Designing a minibinder against a MerR-type protein

A tyrosine on a strand, flanked by arginines, marks this binding site. The target is an HTH merR-type domain-containing protein from Desulfobacterales, and the binder is a helical minibinder of 67 residues.

Target sequence: MNKQTYSIGDASKKTGVSLKKLRSWESRYIPEPERIVCGERSYRRYTQDQIYLIIKIKEYQDMGFLLPVAVKKANEDISRQEPKAE

Starting binder: SPEEAKLNATLTILDEAARKSGVEPEDLPQWFLDNHASLIKQLSLDELKGKAGDLVKEYKADMAAHQ

Here is the predicted structure of the unmutated complex.
Amino acid sequence: MNKQTYSIGDASKKTGVSLKKLRSWESRYIPEPERIVCGERSYRRYTQDQIYLIIKIKEYQDMGFLLPVAVKKANEDISRQEPKAE
Amino acid sequence: SPEEAKLNATLTILDEAARKSGVEPEDLPQWFLDNHASLIKQLSLDELKGKAGDLVKEYKADMAAHQ
């Protein structure tokens, strides 16, 4: 019960990235989100860390960087912010 | 299980309502689970069918207000 997760629609609202882009970025540019199984269906659930990564990617895209570069820069930013030995 | 069967039927109702209303079928059921999951136990399937239109309206309003 430790982590709040978000639906793909919530993730899209929070990041400004369309549902289609979120699906297309999956596995290639962002980690595959967890899926919850609800009966015979499964739905994507995004963690707050994943939302933050997507926001950073979008911010770099808005600055004019191509997606592969935006992803690299976003991941570098995240690594810099949380360098702790755990 | 009876609970899983009701969940499946509920999600099917919402998927159908989304398709009829031009709403993303993957998202409306997740939104419902996030915001109204307690209704699955509180309402019959017939009552859920009757509320589906109102739920779509609430979803659309929520999506428009929370950018």
């Amino acid at each position: 019960m430790n982590k709040q997760t978000y639906s793909i629609g919530d993730a899209s609202k929070k990041t400004g990235v369309s549902l289609k882009k979120l699906r297309s970025w999956e596995s290639r540019y962002i980690p595959e989100p967890e899926r919850i199984v609800c009966g015979e269906r499964s739905y994507r659930r995004y963690t707050q860390d994943q939302i933050y990564l997507i926001i950073k990617i979008k911010e770099y895209q808005d600055m004019g960087f191509l997606l592969p570069v935006a992803v690299k820069k976003a991941n570098e930013d995240i690594s810099r912010q949380e360098p702790k030995a755990e | 299980s009876p609970e899983e069967a009701k969940l499946n039927a509920t999600l099917t109702i919402l998927d159908e309502a989304a398709r009829k209303s031009g709403v993303e079928p993957e998202d409306l059921p997740q939104w419902f689970l996030d915001n109204h999951a307690s209704l699955i136990k509180q309402l019959s399937l017939d009552e859920l069918k009757g509320k589906a239109g109102d739920l779509v309206k609430e979803y659309k309003a929520d999506m428009a207000a929370h950018q």

At the start, binder Leu11, Pro29, Gln30 and Leu33 surround that tyrosine, target Tyr43, while acidic side chains pair with target Arg23, Arg44 and Arg45. All structures and outcomes here are computed predictions, not measurements. Each trial modifies the parent, meaning the best design so far.

1. In binder helix 1, Leu7 goes to Phe and Asp15 to Glu. Leu7 rests on target Cys38, and Asp15 hardly reaches target Arg41. The variant is predicted to bind more tightly and becomes the parent. Phe7 covers target Cys38 and Gly39, while the longer Glu15 forms a salt bridge with target Arg41 and a hydrogen bond to target Tyr43. Extra reach may help at either position.

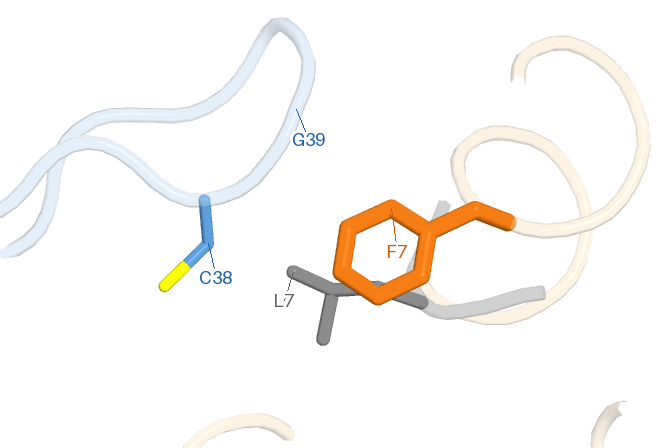
Leu7 to Phe beside target Cys38 and Gly39, with the old side chain gray, the new one orange and the target blue. The close-ups each come from a single predicted structure, whose polar contacts are dashed; only those that persist from model to model count as bonds in the text.

2. Binder Asn8 goes to His, Glu26 to Ile and Met63 to Asn. Asn8 bonds to the backbone of target Glu40, Glu26 pairs with target Arg44, and Met63 grazes target Lys13. Predicted recognition is far poorer than in the parent, with no reliable placement of the binder. Losing the Glu26 charge is one plausible cause.

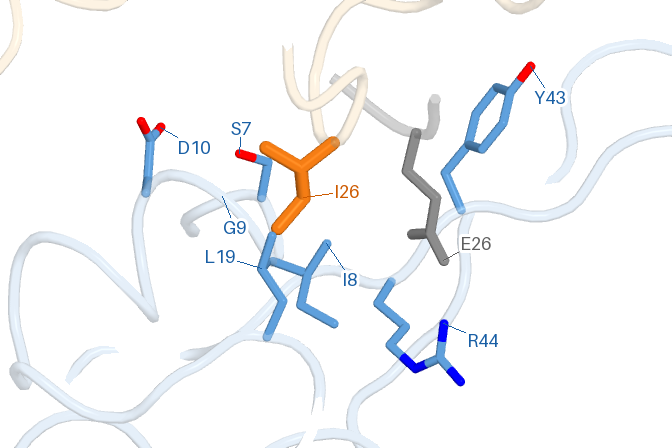
Glu26 to Ile, overlaid on the parent's pose near target Ile8, Tyr43 and Arg44.

3. Gln30 to Asn shortens a residue in binder helix 2 that touches target Tyr43 and hydrogen-bonds to target Arg45. With this substitution, binding is expected to weaken. Asn30 keeps both interactions and adds target Ser7 and the Arg44 backbone, while binder Glu24 and Glu26 leave target Ile8. These contacts do not clearly explain the loss.

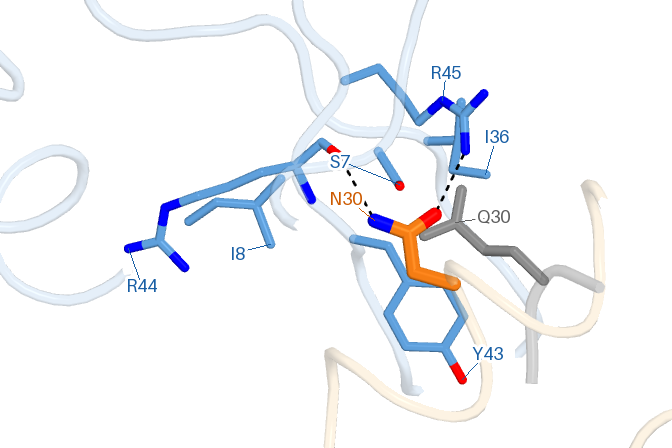
Gln30 to Asn among target Ser7, Tyr43, Arg44 and Arg45.

4. Binder Gln30 to Ser puts a still shorter side chain by target Tyr43 and Arg45. This variant is modelled as a far weaker binder, and its position is uncertain. In this parent, serine may be too short to replace glutamine's interactions.

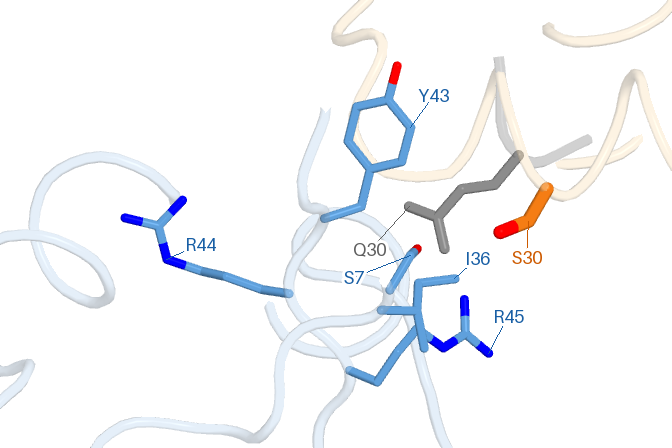
Gln30 to Ser, overlaid on the parent's pose near target Tyr43 and Arg45.

5. Binder Glu15 goes to Gln, Leu33 to Phe and Gln67 to Asn. Glu15 pairs with target Arg41, Leu33 lies against target Cys38, and Gln67 brushes target Lys13. The variant greatly underperforms the parent in predicted binding and finds no dependable pose. A lost salt bridge or crowding by the new ring could be responsible.

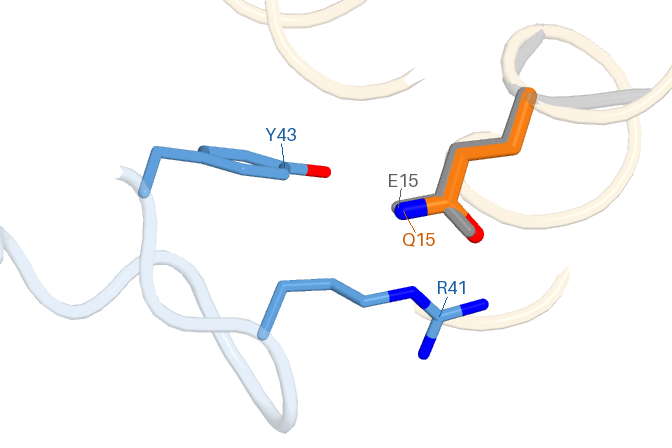
Glu15 to Gln, overlaid on the parent's pose near target Arg41 and Tyr43.

6. Binder Pro29 goes to Gly and binder Leu43 to Tyr. The proline, in helix 2, sits against target Tyr43; the leucine, in a loop, has no lasting target contact. Computed affinity trails the parent's by a wide margin. No trustworthy complex emerges, and the two effects cannot be separated here.

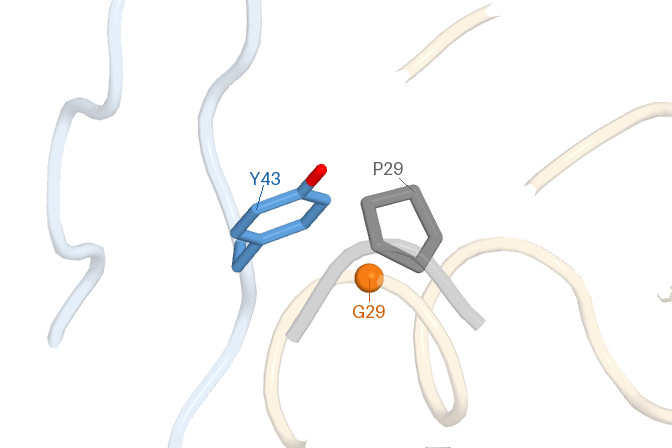
Pro29 to Gly beside target Tyr43.

7. Binder Thr12 goes to Asp and Gln30 to Ser, replacing the hydrogen-bond partners of target Arg41 and Arg45, respectively. Binding is predicted to be much looser, without a settled pose. Ser30 alone has a similar effect, so little can be inferred about Asp12.

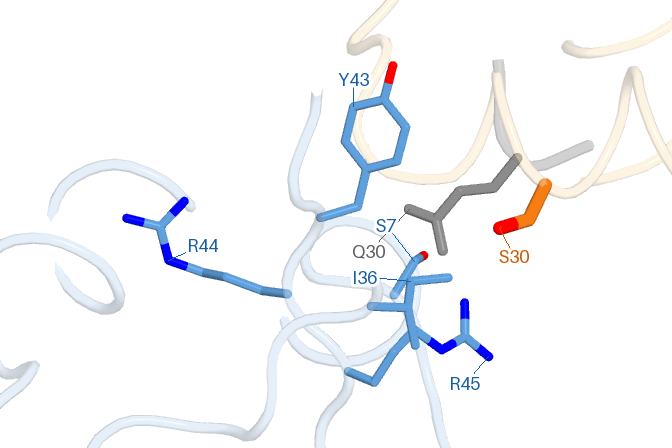
Gln30 to Ser, placed on the parent's pose by target Ser7, Tyr43 and Arg45.

8. Binder Phe7 goes to Leu, Asn8 to Glu and Gln30 to Ser. The first two touch the target from Cys38 to Glu40, and Gln30 meets target Tyr43 and Arg45. Modelled recognition is far poorer, and the docking is uncertain. Glu8 might repel target Glu40, although Ser30 could suffice to explain the loss.

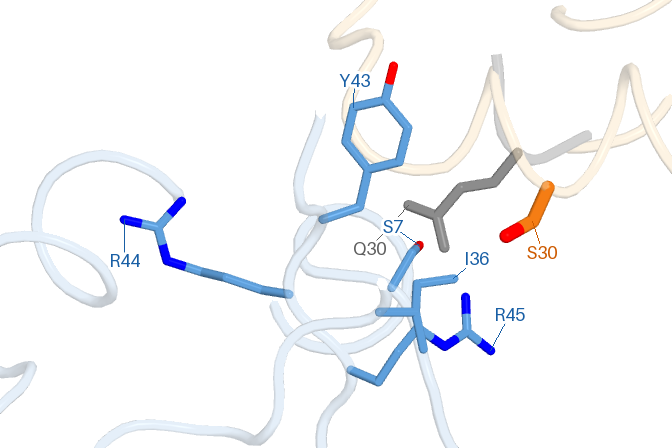
Gln30 to Ser, placed on the parent's pose by target Tyr43, Arg44 and Arg45.

9. Binder Lys20 goes to Glu and Gln30 to Ser. Lys20, in helix 1, makes no persistent target contact, whereas Gln30 bonds to target Arg45. Binding is expected to weaken sharply, again with no reliable pose. The charge reversal evidently does not compensate for the serine.

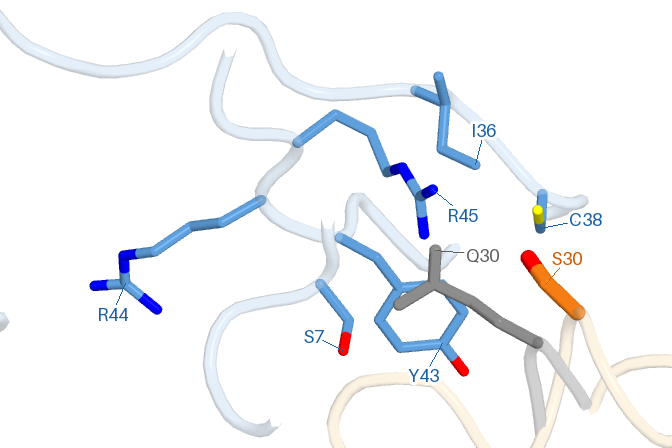
Gln30 to Ser, placed on the parent's pose by target Cys38, Tyr43 and Arg45.

10. Binder Pro29, which leans on target Tyr43, goes to Gly, and binder Gly50, off the interface in helix 4, goes to Ala. The variant is predicted to be a weaker binder. Gly29 scarcely meets target Tyr43, binder Glu15 loses its hydrogen bond to that residue, and Ala50 gains no contact.

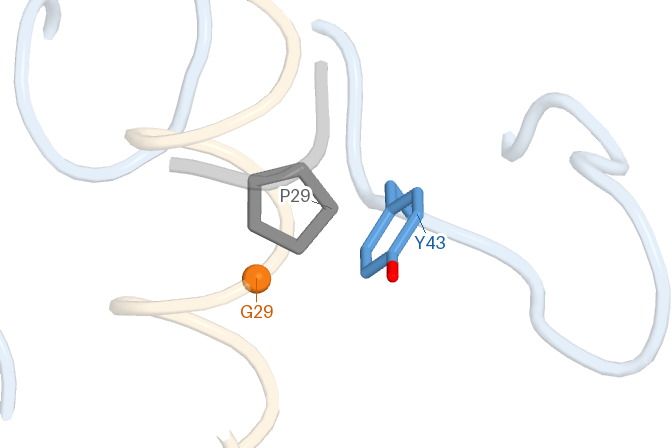
Pro29 to Gly next to target Tyr43.

11. Binder Pro29 to Gly now comes alone, removing the ring that contacts target Tyr43. It underperforms the parent in predicted binding. Again Gly29 hardly touches the tyrosine, binder Glu15 loses its hydrogen bond, and binder Leu11 leaves target Cys38. In this parent, proline's packing or rigidity probably supports the surrounding interface.

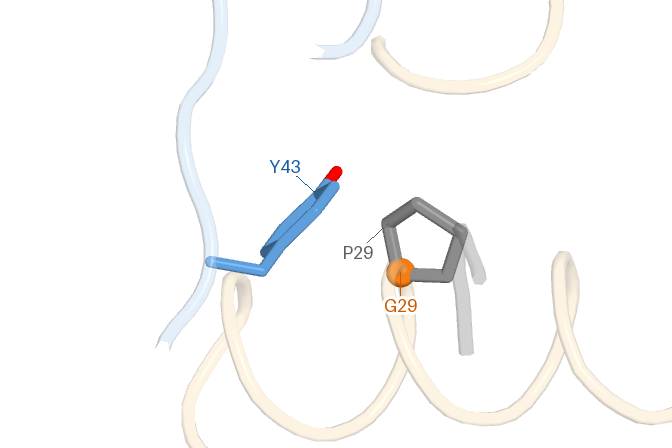
Pro29 to Gly, with target Tyr43 drawn.

12. Binder Val23 goes to Ile, Pro29 to Gly and Gln30 to Ser. Val23 is a loop residue without stable target contact; the other two touch target Tyr43. Predicted affinity far exceeds the parent's, and all three substitutions are carried forward. Ser30 lies against target Tyr43 without bonding to Arg45, and binder Asn8 gains a hydrogen bond to target Arg41. Ile23 stays off the interface, so it may act by adjusting the binder's own packing. Substitutions that hurt separately, as Gly29 and Ser30 do, can belong to a favorable combination.

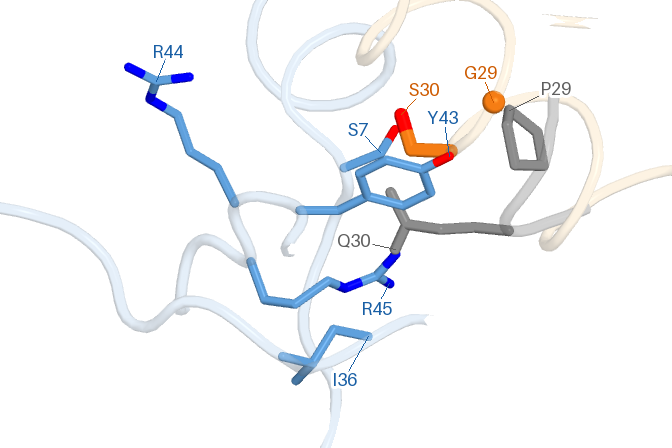
Gln30 to Ser and Pro29 to Gly near target Tyr43, Arg44 and Arg45.

13. Binder Glu24 goes to Gln, Glu26 to Asp and Asp62 to Ser. Glu24 touches target Arg23, Glu26 pairs with target Arg23 and Arg44, and Asp62 pairs with target Lys13. Binding is predicted to be far looser, with no convincing pose. Removing or shortening these acids probably spoils the match to a basic surface.

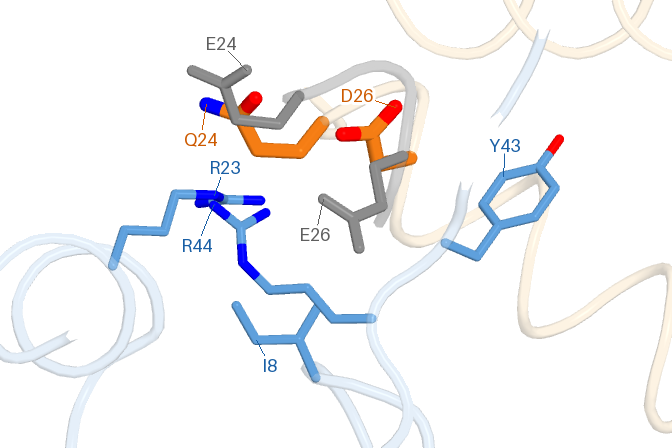
Glu26 to Asp and Glu24 to Gln near target Arg23, Tyr43 and Arg44.

14. Binder Leu43 to Tyr changes a loop residue that makes no regular target contact. Predicted recognition improves, and this variant becomes the parent. The new tyrosine also stays off the target, but binder Asn8 gains a hydrogen bond to target Glu40 and binder Glu15 settles against target Arg41. The benefit seems indirect.

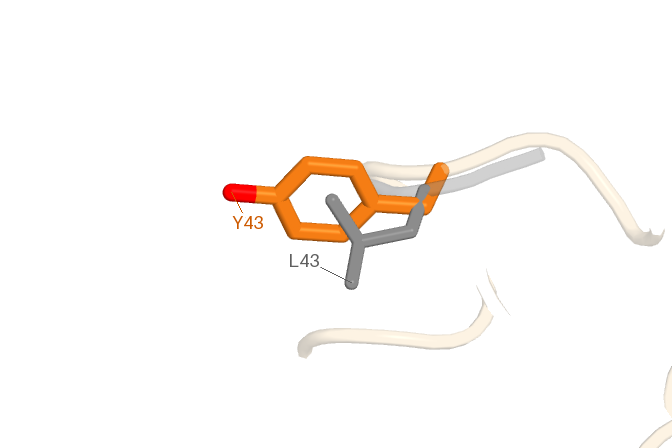
Binder Leu43 to Tyr, with no target residue near enough to draw.

15. Met63 to Tyr replaces a residue in binder helix 4 that rests on target Lys13. Binding is expected to stay about the same, so the parent is kept. Tyr63 hydrogen-bonds to target Ser12 and touches target Lys13 and Leu19, showing that added contacts need not bring a gain.

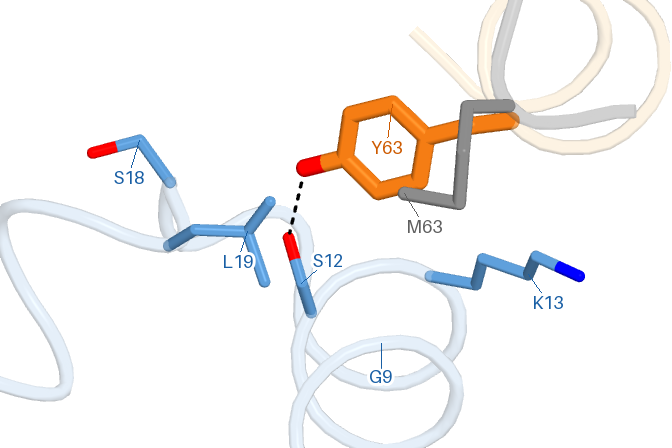
Met63 to Tyr near target Ser12, Lys13 and Leu19.

16. Binder Phe7 goes to Leu, Leu11 to Ile and Ser30 to Asp. Phe7 touches target Cys38, Ser30 touches target Tyr43, and Leu11 spans both as well as target Arg41. The variant is modelled as a far weaker binder. Asp30 gains a salt bridge to target Arg45, but Ile11 retains only Arg41, and binder Asn8 loses its bonds to target Glu40. Poorer helix 1 packing may outweigh the new charge pair.

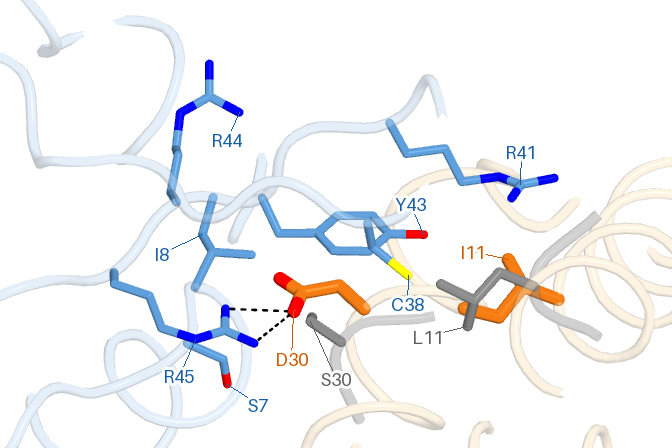
Leu11 to Ile and Ser30 to Asp near target Cys38, Arg41, Tyr43 and Arg45.

17. Binder Glu15 goes to Thr and Asp62 to Glu. The old residues form salt bridges with target Arg41 and Lys13, respectively. The variant falls far short of the parent in predicted binding and cannot be placed reliably. Thr15 is the likelier cause, since it gives up both charge and reach, but it is not tested alone.

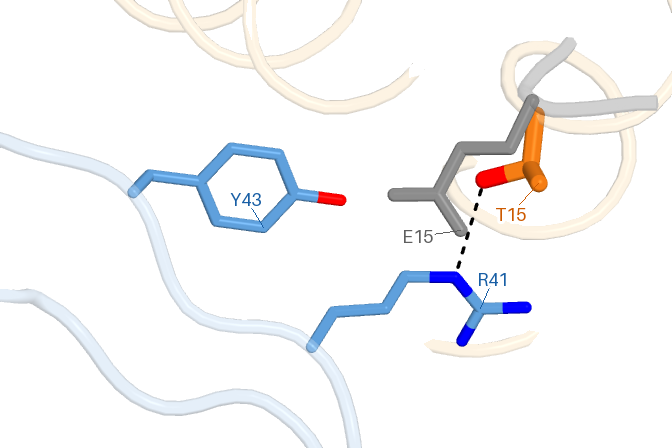
Glu15 to Thr beside target Arg41 and Tyr43.

18. Binder Phe7, on target Cys38, returns to Leu by itself. Computed affinity trails far behind the parent's. Leu7 still meets Cys38, but binder Asn8 loses its contact with target Gly39 and a hydrogen bond to target Glu40. The larger ring probably helps seat this part of helix 1.

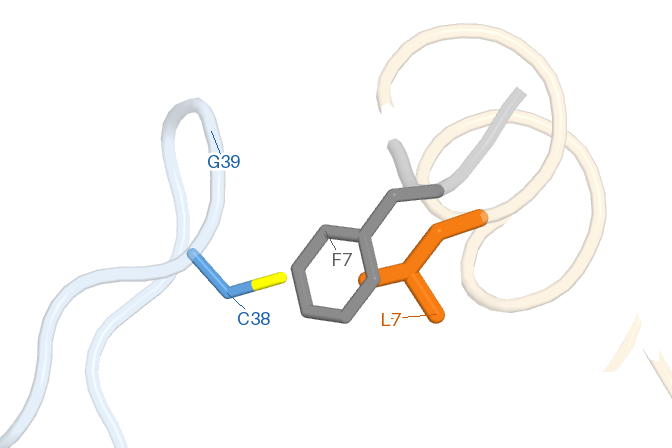
Phe7 to Leu beside target Cys38 and Gly39.

19. Binder Asn8 goes to Gln and Asp34 to Ser. Asn8 bonds to target Glu40 and Arg41; Asp34 pairs with target Arg45 but lies near the like charge of target Asp10. Binding is predicted to be much looser. Gln8 holds only Arg41, and Ser34 barely reaches the target. Either loss could outweigh any relief from repulsion.

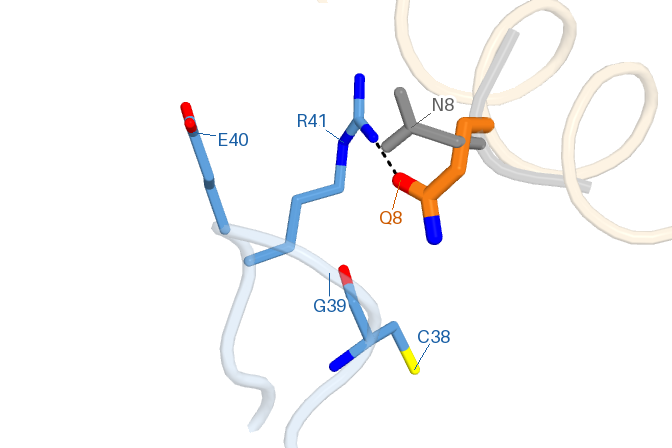
Asn8 to Gln near target Gly39, Glu40 and Arg41.

The best design is that of trial 14, predicted to bind far better than the start. It carries Leu7 to Phe, Asp15 to Glu, Val23 to Ile, Pro29 to Gly, Gln30 to Ser and Leu43 to Tyr.

Final binder: SPEEAKFNATLTILEEAARKSGIEPEDLGSWFLDNHASLIKQYSLDELKGKAGDLVKEYKADMAAHQ

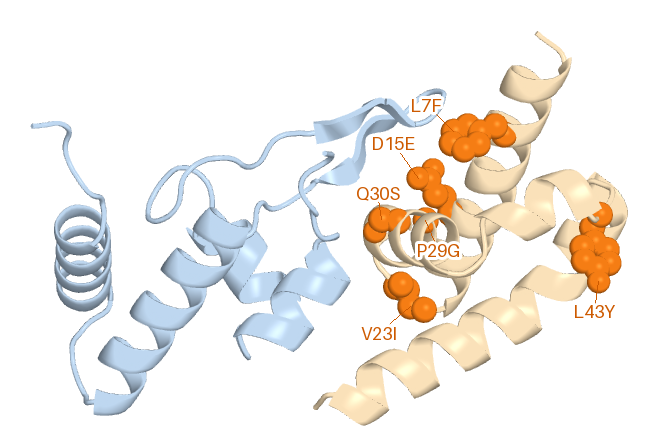
The final complex, with the target pale blue, the binder pale orange and side chains that differ from the start as orange spheres.

The predictions favor a binder that fits closely along the target from Cys38 to Tyr43. On the binder, that means an aromatic ring at position 7, leucines at 11 and 33, compact hydrogen-bonding residues at 8 and 12, and a long acid at 15. They also favor binder acids at 26, 27, 34 and 62, facing target Arg23, Arg44, Arg45 and Lys13. Among these preferences, only Phe7 is isolated by a single substitution; the rest follow from contacts or combined changes.

Away from the interface, the predictions favor tyrosine at binder position 43 in the final background. They accept Gly29 and Ser30 only as a set with Ile23. They disfavor shrinking either of those two positions alone, replacing Phe7 with leucine, and combinations that neutralize or shorten the acids facing the target's arginines.